# Fitting a minibinder to a heme iron utilization protein

An isoleucine on a loop of the heme iron utilization protein lay between the two helices of a 63-residue minibinder, touched by both. Around it, the target offered a stretch rich in leucine and methionine, several aromatic rings and some acidic loops. All structures and binding effects described here were computed rather than measured, and they may be mistaken.

Target sequence: MKKPVDVEKNKENYLQFINKRKNLILSLIDDEGKPFISYAPFVKKDGKLYIYISKIAEHYGYMENNDYVDAFLIADESETNNKFATERVRWSCTSSNIGNDGYEDIFELFNADHGEAMLKLLRGLDFSLFELTPLKGRYVVGFGLAFDIDVDANVFNHVVIDKKKDEEAAVQGSK

Starting binder: MRKSRKDMTKEERKEERRELIMEVLDKLLRMFEKEYREEGKSPGEAKKLLKRYQDVLSYAFRN

Predicted complex (target, then binder):
């Protein structure tokens, strides 16, 4: 008999997992409609993700040309004993170029996580903040522990693969 | 005012990016020269400063 999944504990693990990551992987569509992958250092505030990227980088234009981006975080290989059970999360996000002005709170988070000297240099160039708003996602930890995320509905639900077996066990009683 | 990115040809986008790259390189060089001169850096400090500027260029240009 399987123990019930502790959803609240796994939600805490999900939040801790995000807080340990500093680089965000970005899944984009290029100007020809083909996949394009990149990354950026990021910060998180109030459930949103922020990257600071230059107009000369290819991903800048791709992000401006599409309202949607997928974001991805994955545990380092050195942190994972079994690579088939790697801890990871993806989200579908909306993306918005919010510029530079009025975001000192965000820049202070970048200073703390990524270095003030580096950020001072970037802010002297043609960089711009992009705000990513996660909508739906999936957090996976090990085998059989996957959670669907719907940010607006405040949903963090265990993904159940075999509903008939689970329903039969519930009807017959917990054993 | 330039065209929306979606209305640009592939060649127009390539030319715009090339122009932006040249502008950023010029700004970066001027910022480096100013910072290097103002602070009277030791050889070790100058090396760290140069590395930081190289890292910025790599991040800005190669994504």
């Amino acid at each position: 008999m399987k123990k019930p999944v502790d959803v609240e504990k796994n939600k805490e693990n999900y939040l801790q997992f995000i807080n340990k990551r500093k680089n965000l992987i970005l899944s984009l569509i290029d100007d020809e409609g083909k996949p394009f992958i990149s990354y950026a250092p990021f910060v998180k505030k109030d459930g949103k993700l922020y990257i600071y990227i230059s107009k000369i980088a290819e991903h800048y234009g791709y992000m401006e040309n599409n309202d949607y981006v997928d974001a991805f975080l994955i545990a380092d290989e050195s942190e994972t004993n079994n690579k088939f059970a790697t801890e990871r999360v993806r989200w579908s996000c909306t993306s918005s170029n919010i510029g530079n002005d009025g975001y000192e709170d965000i820049f202070e988070l970048f200073n703390a996580d990524h270095g003030e000297a580096m950020l001072k240099l970037l802010r002297g160039l043609d960089f711009s903040l992009f705000e990513l708003t996660p909508l739906k996602g999936r957090y996976v930890v090990g085998f059989g522990l996957a959670f669907d995320i719907d940010v607006d509905a405040n949903v963090f639900n265990h993904v159940v693969i075999d509903k008939k077996k689970d329903e039969e066990a519930a009807v017959q009683g917990s054993k | 005012m330039r065209k929306s990115r979606k209305d640009m040809t592939k060649e127009e986008r390539k030319e715009e990016r090339r122009e932006l790259i040249m502008e950023v390189l010029d700004k970066l060089l001027r910022m480096f020269e100013k910072e290097y001169r103002e602070e009277g850096k030791s050889p070790g400090e100058a090396k760290k400063l140069l590395k930081r500027y190289q890292d910025v260029l790599s991040y800005a240009f190669r994504n």

The binder's first helix ran past target Lys55, Ile56 and Leu125, while its second met target Met118, Leu121, Leu122 and Phe127. Arginines near its N-terminus paired with target Asp31. Every mutation below was made in the binder, and each mutant was built from, and compared with, the best design so far.

## The helices and the Ile56 loop

The first mutant changed leucine 20 to tyrosine, lysine 27 to histidine and tyrosine 53 to phenylalanine, and it ranked lower. Leu20 had rested against target Lys55 and Tyr53 against target Leu121, while Lys27 only grazed the surface. The mutant could not be placed reliably on the target, so the contacts offered no explanation, and it was dropped.

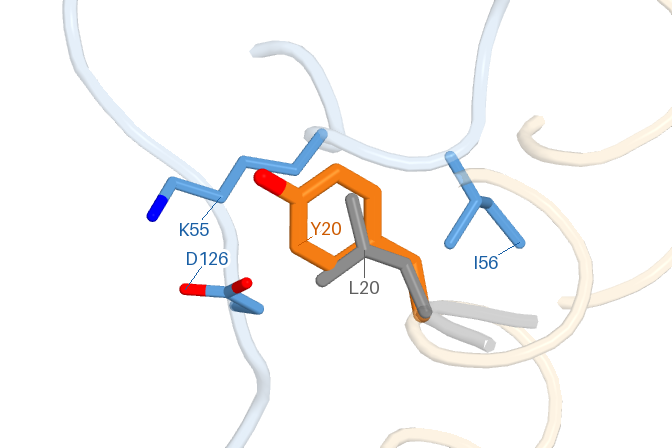
Leucine 20 to tyrosine near target Lys55, Ile56 and Asp126, with the old side chain gray, the new one orange and target residues blue. In every panel, a dashed line is a polar contact in that particular model; only those that persist from model to model count as bonds in the text.

With arginine 5 to tyrosine and valine 24 to phenylalanine, predicted affinity was much higher. Val24 had touched target Ile56 and Asp126; the phenyl ring kept both and also reached target Leu125 and Phe127, plausibly filling a hydrophobic space that valine was too short to occupy. Tyr5 gave up the salt bridge to target Asp31 but lay against target Gly61 and Asn65. Their separate contributions were unknown, and both mutations were carried forward.

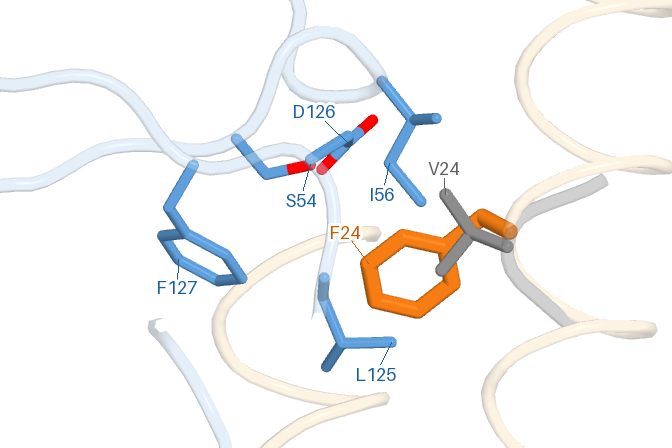
Valine 24 to phenylalanine among target Ile56, Leu125, Asp126 and Phe127.

Combining arginine 13 to tyrosine, lysine 27 to aspartate, tyrosine 59 to histidine and asparagine 63 to aspartate proved far inferior by the score. Tyr59 had nestled against target Tyr39, Ala40, Pro41 and Phe127 and hydrogen-bonded to the backbone of target Tyr52; the smaller histidine held no lasting contact. Also lost were the Arg13 salt bridge to target Asp31, the Lys27 hydrogen bond to the target Gly124 backbone, and the backbone bonds from Asn63 to target Glu58 and His59. New contacts from binder Tyr5 and Arg62 evidently did not compensate.

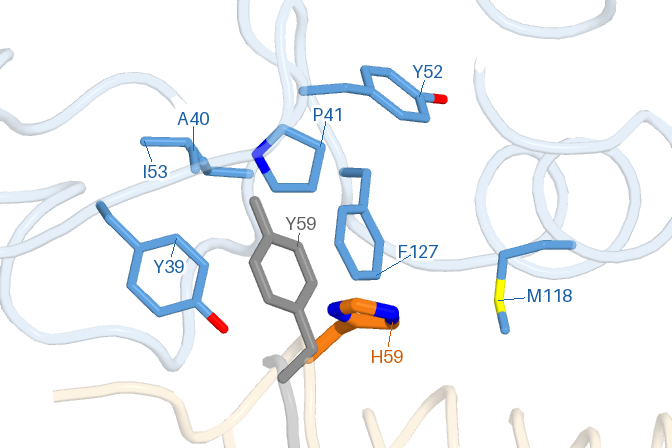
Tyrosine 59 to histidine beside target Tyr39, Ala40, Pro41, Tyr52 and Phe127.

Lysine 3 to leucine, tyrosine 5 to tryptophan, phenylalanine 24 to glutamate and leucine 28 to isoleucine were together expected to reduce affinity. Position 3 stayed off the target, and positions 5 and 28 kept their partners. Glu24 gained a hydrogen bond to the backbone of target Asp126, but lost target Phe127 and brought its negative charge close to that aspartate. Repulsion within a largely nonpolar patch was the likeliest cost, and binder Ala60 also parted from target Ile56.

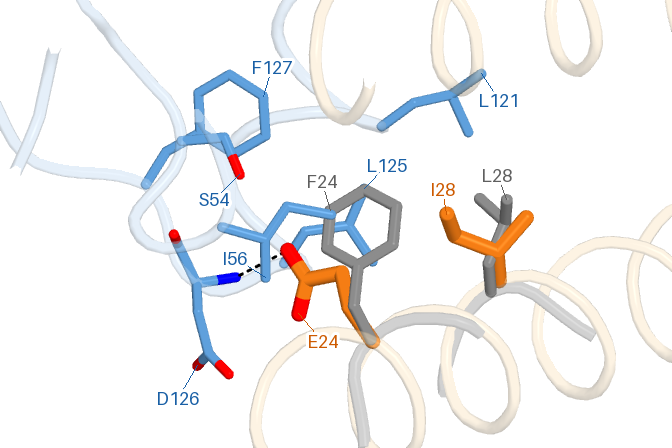
Phenylalanine 24 to glutamate and leucine 28 to isoleucine near target Ile56, Leu125, Asp126 and Phe127.

A mutant bearing glutamate 16 to tryptophan, aspartate 26 to proline, tyrosine 36 to methionine and phenylalanine 61 to tyrosine ranked higher and became the best design so far. Glu16 had made no lasting contact, whereas the broad indole of Trp16 reached target Tyr60, a plausible source of the gain. Tyr61 stayed on target Ile56, and positions 26 and 36 remained outside the interface. Elsewhere, binder Tyr5 and Lys6 met target Glu64, and Lys6 formed a salt bridge with target Asp67, although Phe24 slipped off target Phe127.

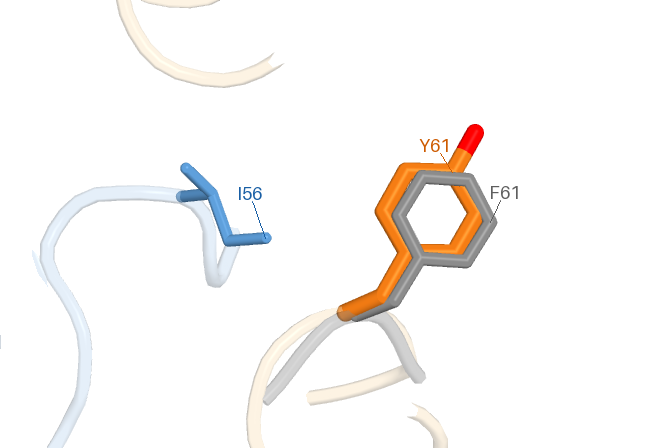
Phenylalanine 61 to tyrosine next to target Ile56.

## The acidic loops and the hydrophobic patch

Predicted affinity was far lower after lysine 6 to asparagine, arginine 13 to lysine, arginine 17 to methionine and valine 56 to arginine. No dependable model of the complex emerged. Binder Val56 had sat among target Met118, Leu121 and Leu122, a poor setting for a long, charged side chain. However, the mutant also altered the residues that bonded to target Asp67, Asp31 and the Ile56 backbone, so blame could not be assigned.

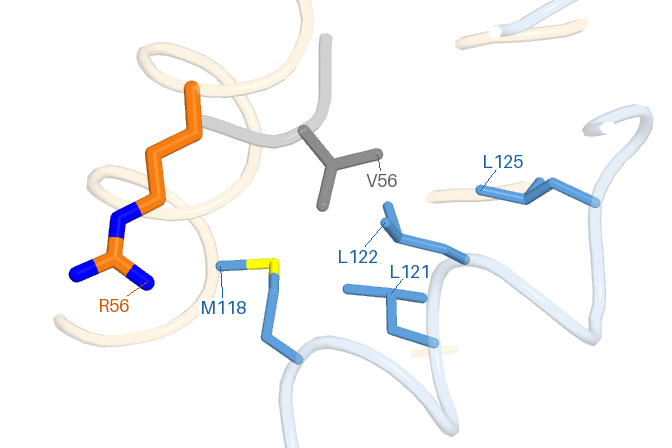
Valine 56 to arginine near target Met118, Leu121 and Leu122, with the mutant laid onto the earlier design's pose.

Serine 4 to proline, lysine 6 to arginine and leucine 20 to lysine gave a design that was superior by the score, and all were kept. Arg6 preserved the salt bridge with target Asp67 and replaced packing on target Glu64 and Asn65 with a hydrogen bond to the Glu64 backbone. A guanidinium group can serve several acceptors at once, which may have suited this loop. Pro4 stayed clear of the target, and Lys20 lay against target Lys55 as leucine had. Binder Trp16 also reached that lysine, and Phe24 regained target Phe127.

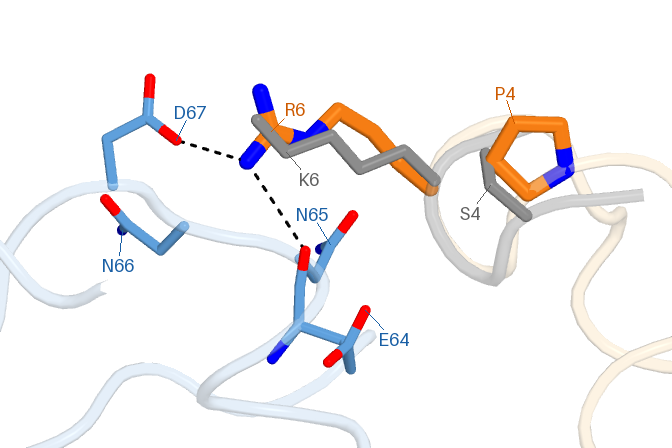
Lysine 6 to arginine and serine 4 to proline by target Glu64, Asn65, Asn66 and Asp67.

The mutant with arginine 17 to asparagine, tyrosine 61 to arginine and asparagine 63 to tyrosine ranked far lower. Arg17 and Tyr61 had both held target Ile56, the arginine through a hydrogen bond to its backbone, and Asn63 had bonded to the backbone of target Glu58 and His59. The binder now adopted a different pose, with Asn17 at target Ala117 and the other new residues disengaged. This suggested that the original residues had helped set its orientation.

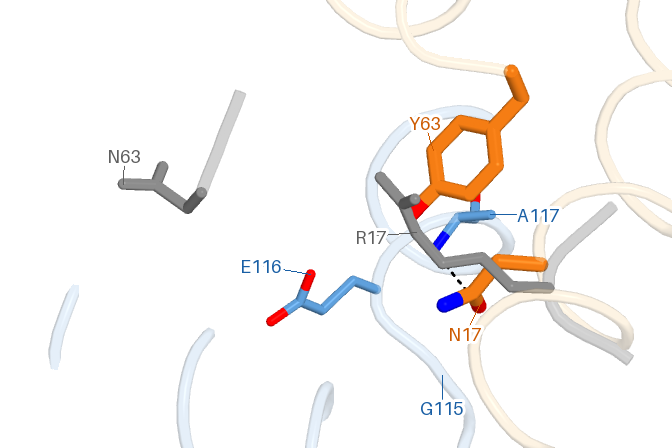
Arginine 17 to asparagine and asparagine 63 to tyrosine, with the old binder laid onto the new pose and target Gly115, Glu116 and Ala117 drawn.

Arginine 13 to tyrosine, phenylalanine 24 to arginine and arginine 52 to leucine were expected to reduce affinity sharply. The binding pose became uncertain, leaving only the old contacts as a guide. Arg13 had bonded to target Asp31 and Asn65, and Arg52 had stretched along target Ala117, Met118 and Leu121. Replacing Phe24 again put a charge where a ring had covered hydrophobic residues, but any of these changes might have mattered.

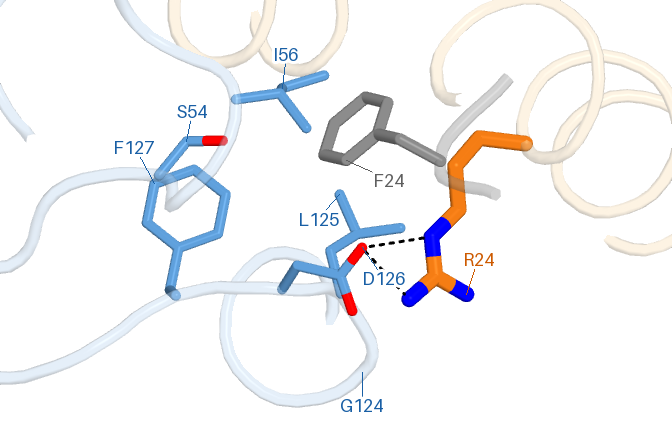
Phenylalanine 24 to arginine near target Ile56, Leu125, Asp126 and Phe127.

## The second helix and its neighbours

Lysine 48 to glutamate with leucine 49 to isoleucine left the ranking essentially unchanged and was not adopted. Neither position touched the target consistently before or after, which probably explained why even a charge reversal was tolerated. Binder Phe24 lost target Phe127 without evident penalty.

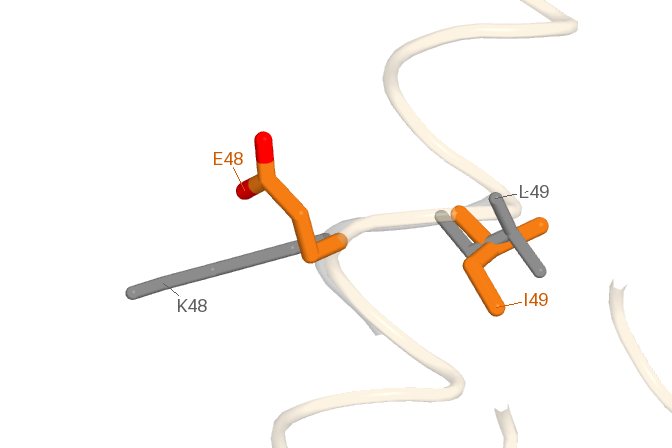
Lysine 48 to glutamate and leucine 49 to isoleucine, with no target residue close enough to be drawn.

Pairing phenylalanine 24 to valine with tyrosine 61 to valine made the design far inferior by the score. Val24 retained target Ile56 and Asp126 but fell short of target Leu125 and Phe127, reversing the earlier gain in reach. Val61 still touched target Ile56, and binder Met31 picked up target Leu121. Both mutations preserved nonpolar character, so the result pointed to the size and shape of one or both rings.

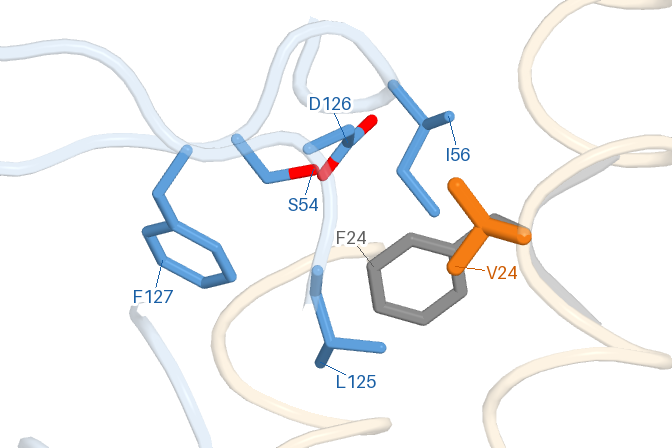
Phenylalanine 24 to valine among target Ile56, Leu125, Asp126 and Phe127.

For arginine 17 to valine with alanine 60 to isoleucine, predicted affinity was much lower. Val17 lost both the packing and the backbone hydrogen bond at target Ile56. Ile60 kept target Ile56 and Phe127 and added target Ser54, but lacked alanine's backbone bond to target Ala57. Its bulk may have wedged the surfaces apart, since binder Lys20 left target Lys55 and Phe24 left target Asp126 and Phe127. That aspartate gained a salt bridge from binder Lys27 but also a like-charged neighbour in binder Glu23.

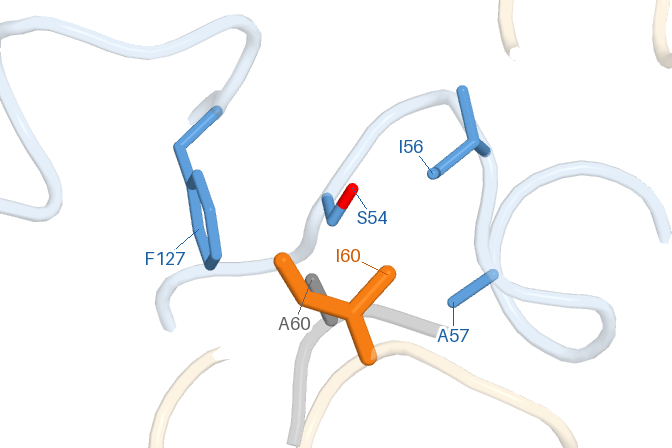
Alanine 60 to isoleucine beside target Ser54, Ile56, Ala57 and Phe127.

## The rim and the aromatic pocket

Lysine 10 to leucine and tyrosine 61 to phenylalanine scored about level with the best design so far, which stayed in place. Lys10 had only brushed target Glu32, whereas Leu10 settled against target Asp31. Phe61 met target Ile56 just as tyrosine had, suggesting that the hydroxyl group contributed little.

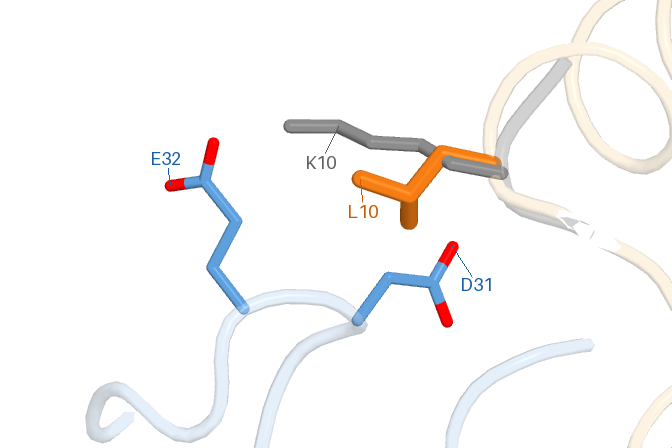
Lysine 10 to leucine near target Asp31 and Glu32.

A mutant carrying lysine 27 to valine, aspartate 55 to alanine and tyrosine 59 to glutamine ranked far lower. It had no trustworthy pose. Asp55 had been uninvolved with the target, but valine lacked the amino group with which Lys27 could reach the target Gly124 backbone, and glutamine offered no ring for target Pro41 and Phe127. Tyr59 was a reasonable suspect, although both of its replacements had come with a change at position 27.

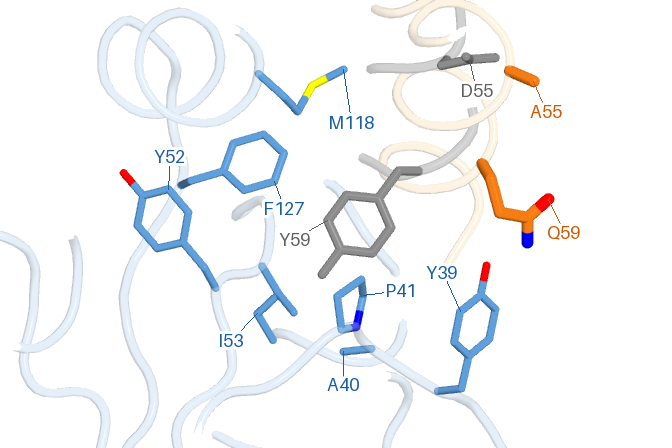
Tyrosine 59 to glutamine and aspartate 55 to alanine, with target Tyr39, Pro41, Tyr52 and Phe127 among the residues drawn.

The combination of arginine 6 to glutamine, lysine 20 to methionine, lysine 27 to tyrosine and arginine 52 to lysine was inferior by the score. Neutral Gln6 lost the bonds to target Glu64 and Asp67, and Tyr27 lost the one to target Gly124. Lys52 kept target Leu121 but not Ala117 or Met118, so conserving charge had not conserved packing. Met20 remained on target Lys55. The penalty may have been the sum of these losses around the rim.

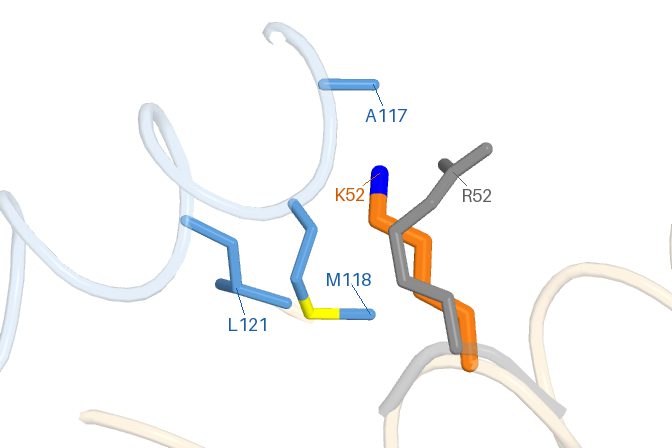
Arginine 52 to lysine alongside target Ala117, Met118 and Leu121.

Lysine 10 to leucine, lysine 20 to glutamine and arginine 62 to glycine were together expected to enhance affinity, and all were retained. Leu10 again met target Asp31, while position 62 stayed off the target. Gln20 packed against target Lys55 without bringing a second positive charge, which may have helped, although lysine had entered this position in an improved mutant. Binder Tyr5, Arg17 and Asn63 added packing on target Asp31, Glu58 and Ser38, respectively, while Phe24 left target Phe127. The earlier tie involving Leu10 hinted that it was not sufficient alone.

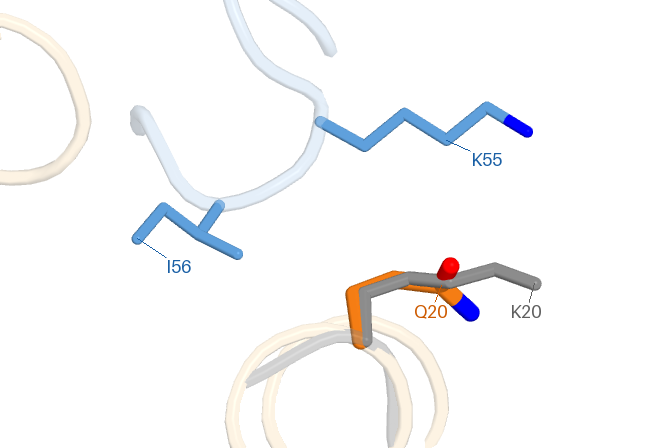
Lysine 20 to glutamine next to target Lys55 and Ile56.

Arginine 6 to alanine, leucine 28 to phenylalanine and alanine 60 to glycine yielded a lower predicted affinity. Ala6 was too short to keep the bonds to target Glu64 and Asp67, while Phe28 simply took over the contact with target Leu125. Gly60 scarcely reached the surface where alanine's methyl group had met target Ile56 and Phe127, and binder Arg17 stopped packing on that isoleucine. Taken with the isoleucine mutant, this suggested a space at position 60 roughly the size of alanine.

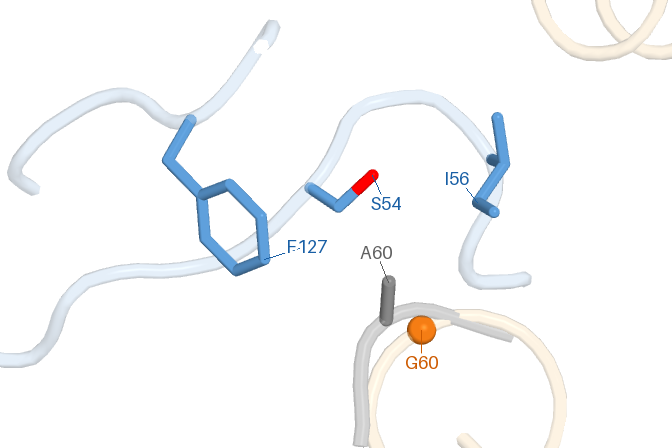
Alanine 60 to glycine near target Ser54, Ile56 and Phe127.

## The resulting complex

The best design overall was the mutant that introduced Leu10, Gln20 and Gly62. It also inherited Pro4, Tyr5, Arg6, Trp16, Phe24, Pro26, Met36 and Tyr61. It ranked far higher than the starting binder, and its interface was modelled with confidence.

Final binder: MRKPYRDMTLEERKEWRREQIMEFLPKLLRMFEKEMREEGKSPGEAKKLLKRYQDVLSYAYGN

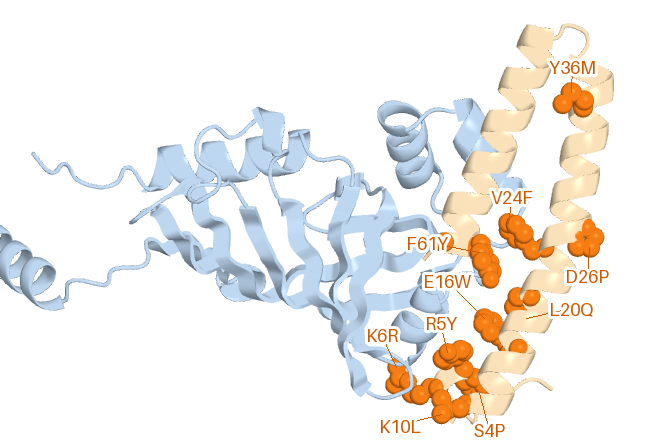
The whole final complex, with the target pale blue, the binder pale orange and the side chains that differ from the start as orange spheres.

## What this target wants from a binder

Because mutations were always tested in groups, each preference is an inference. The predictions favored enclosing target Ile56 with nonpolar side chains of fitting size: phenylalanine at binder position 24, also reaching target Leu125, alanine at 60, and tyrosine or phenylalanine at 61, alongside the unchanged Ile21. They favored keeping binder Tyr59 against target Pro41 and Phe127, and binder Val56 and Arg52 along target Met118 and Leu121.

Around this core, the higher-ranking designs used binder Arg17, Lys27 and Asn63 to bond to the target's backbone, and Arg6 and Arg13 to pair with target Asp67 and Asp31. Aromatic rings at binder positions 5 and 16 extended the modelled interface, while position 20 accepted polar or nonpolar chains against target Lys55.

The predictions argued against charge at binder positions 24 and 56, smaller replacements for the rings at 24, 59 and 61, enlarging or removing the methyl group at 60, and giving up the arginines that tied the binder to the target's loops.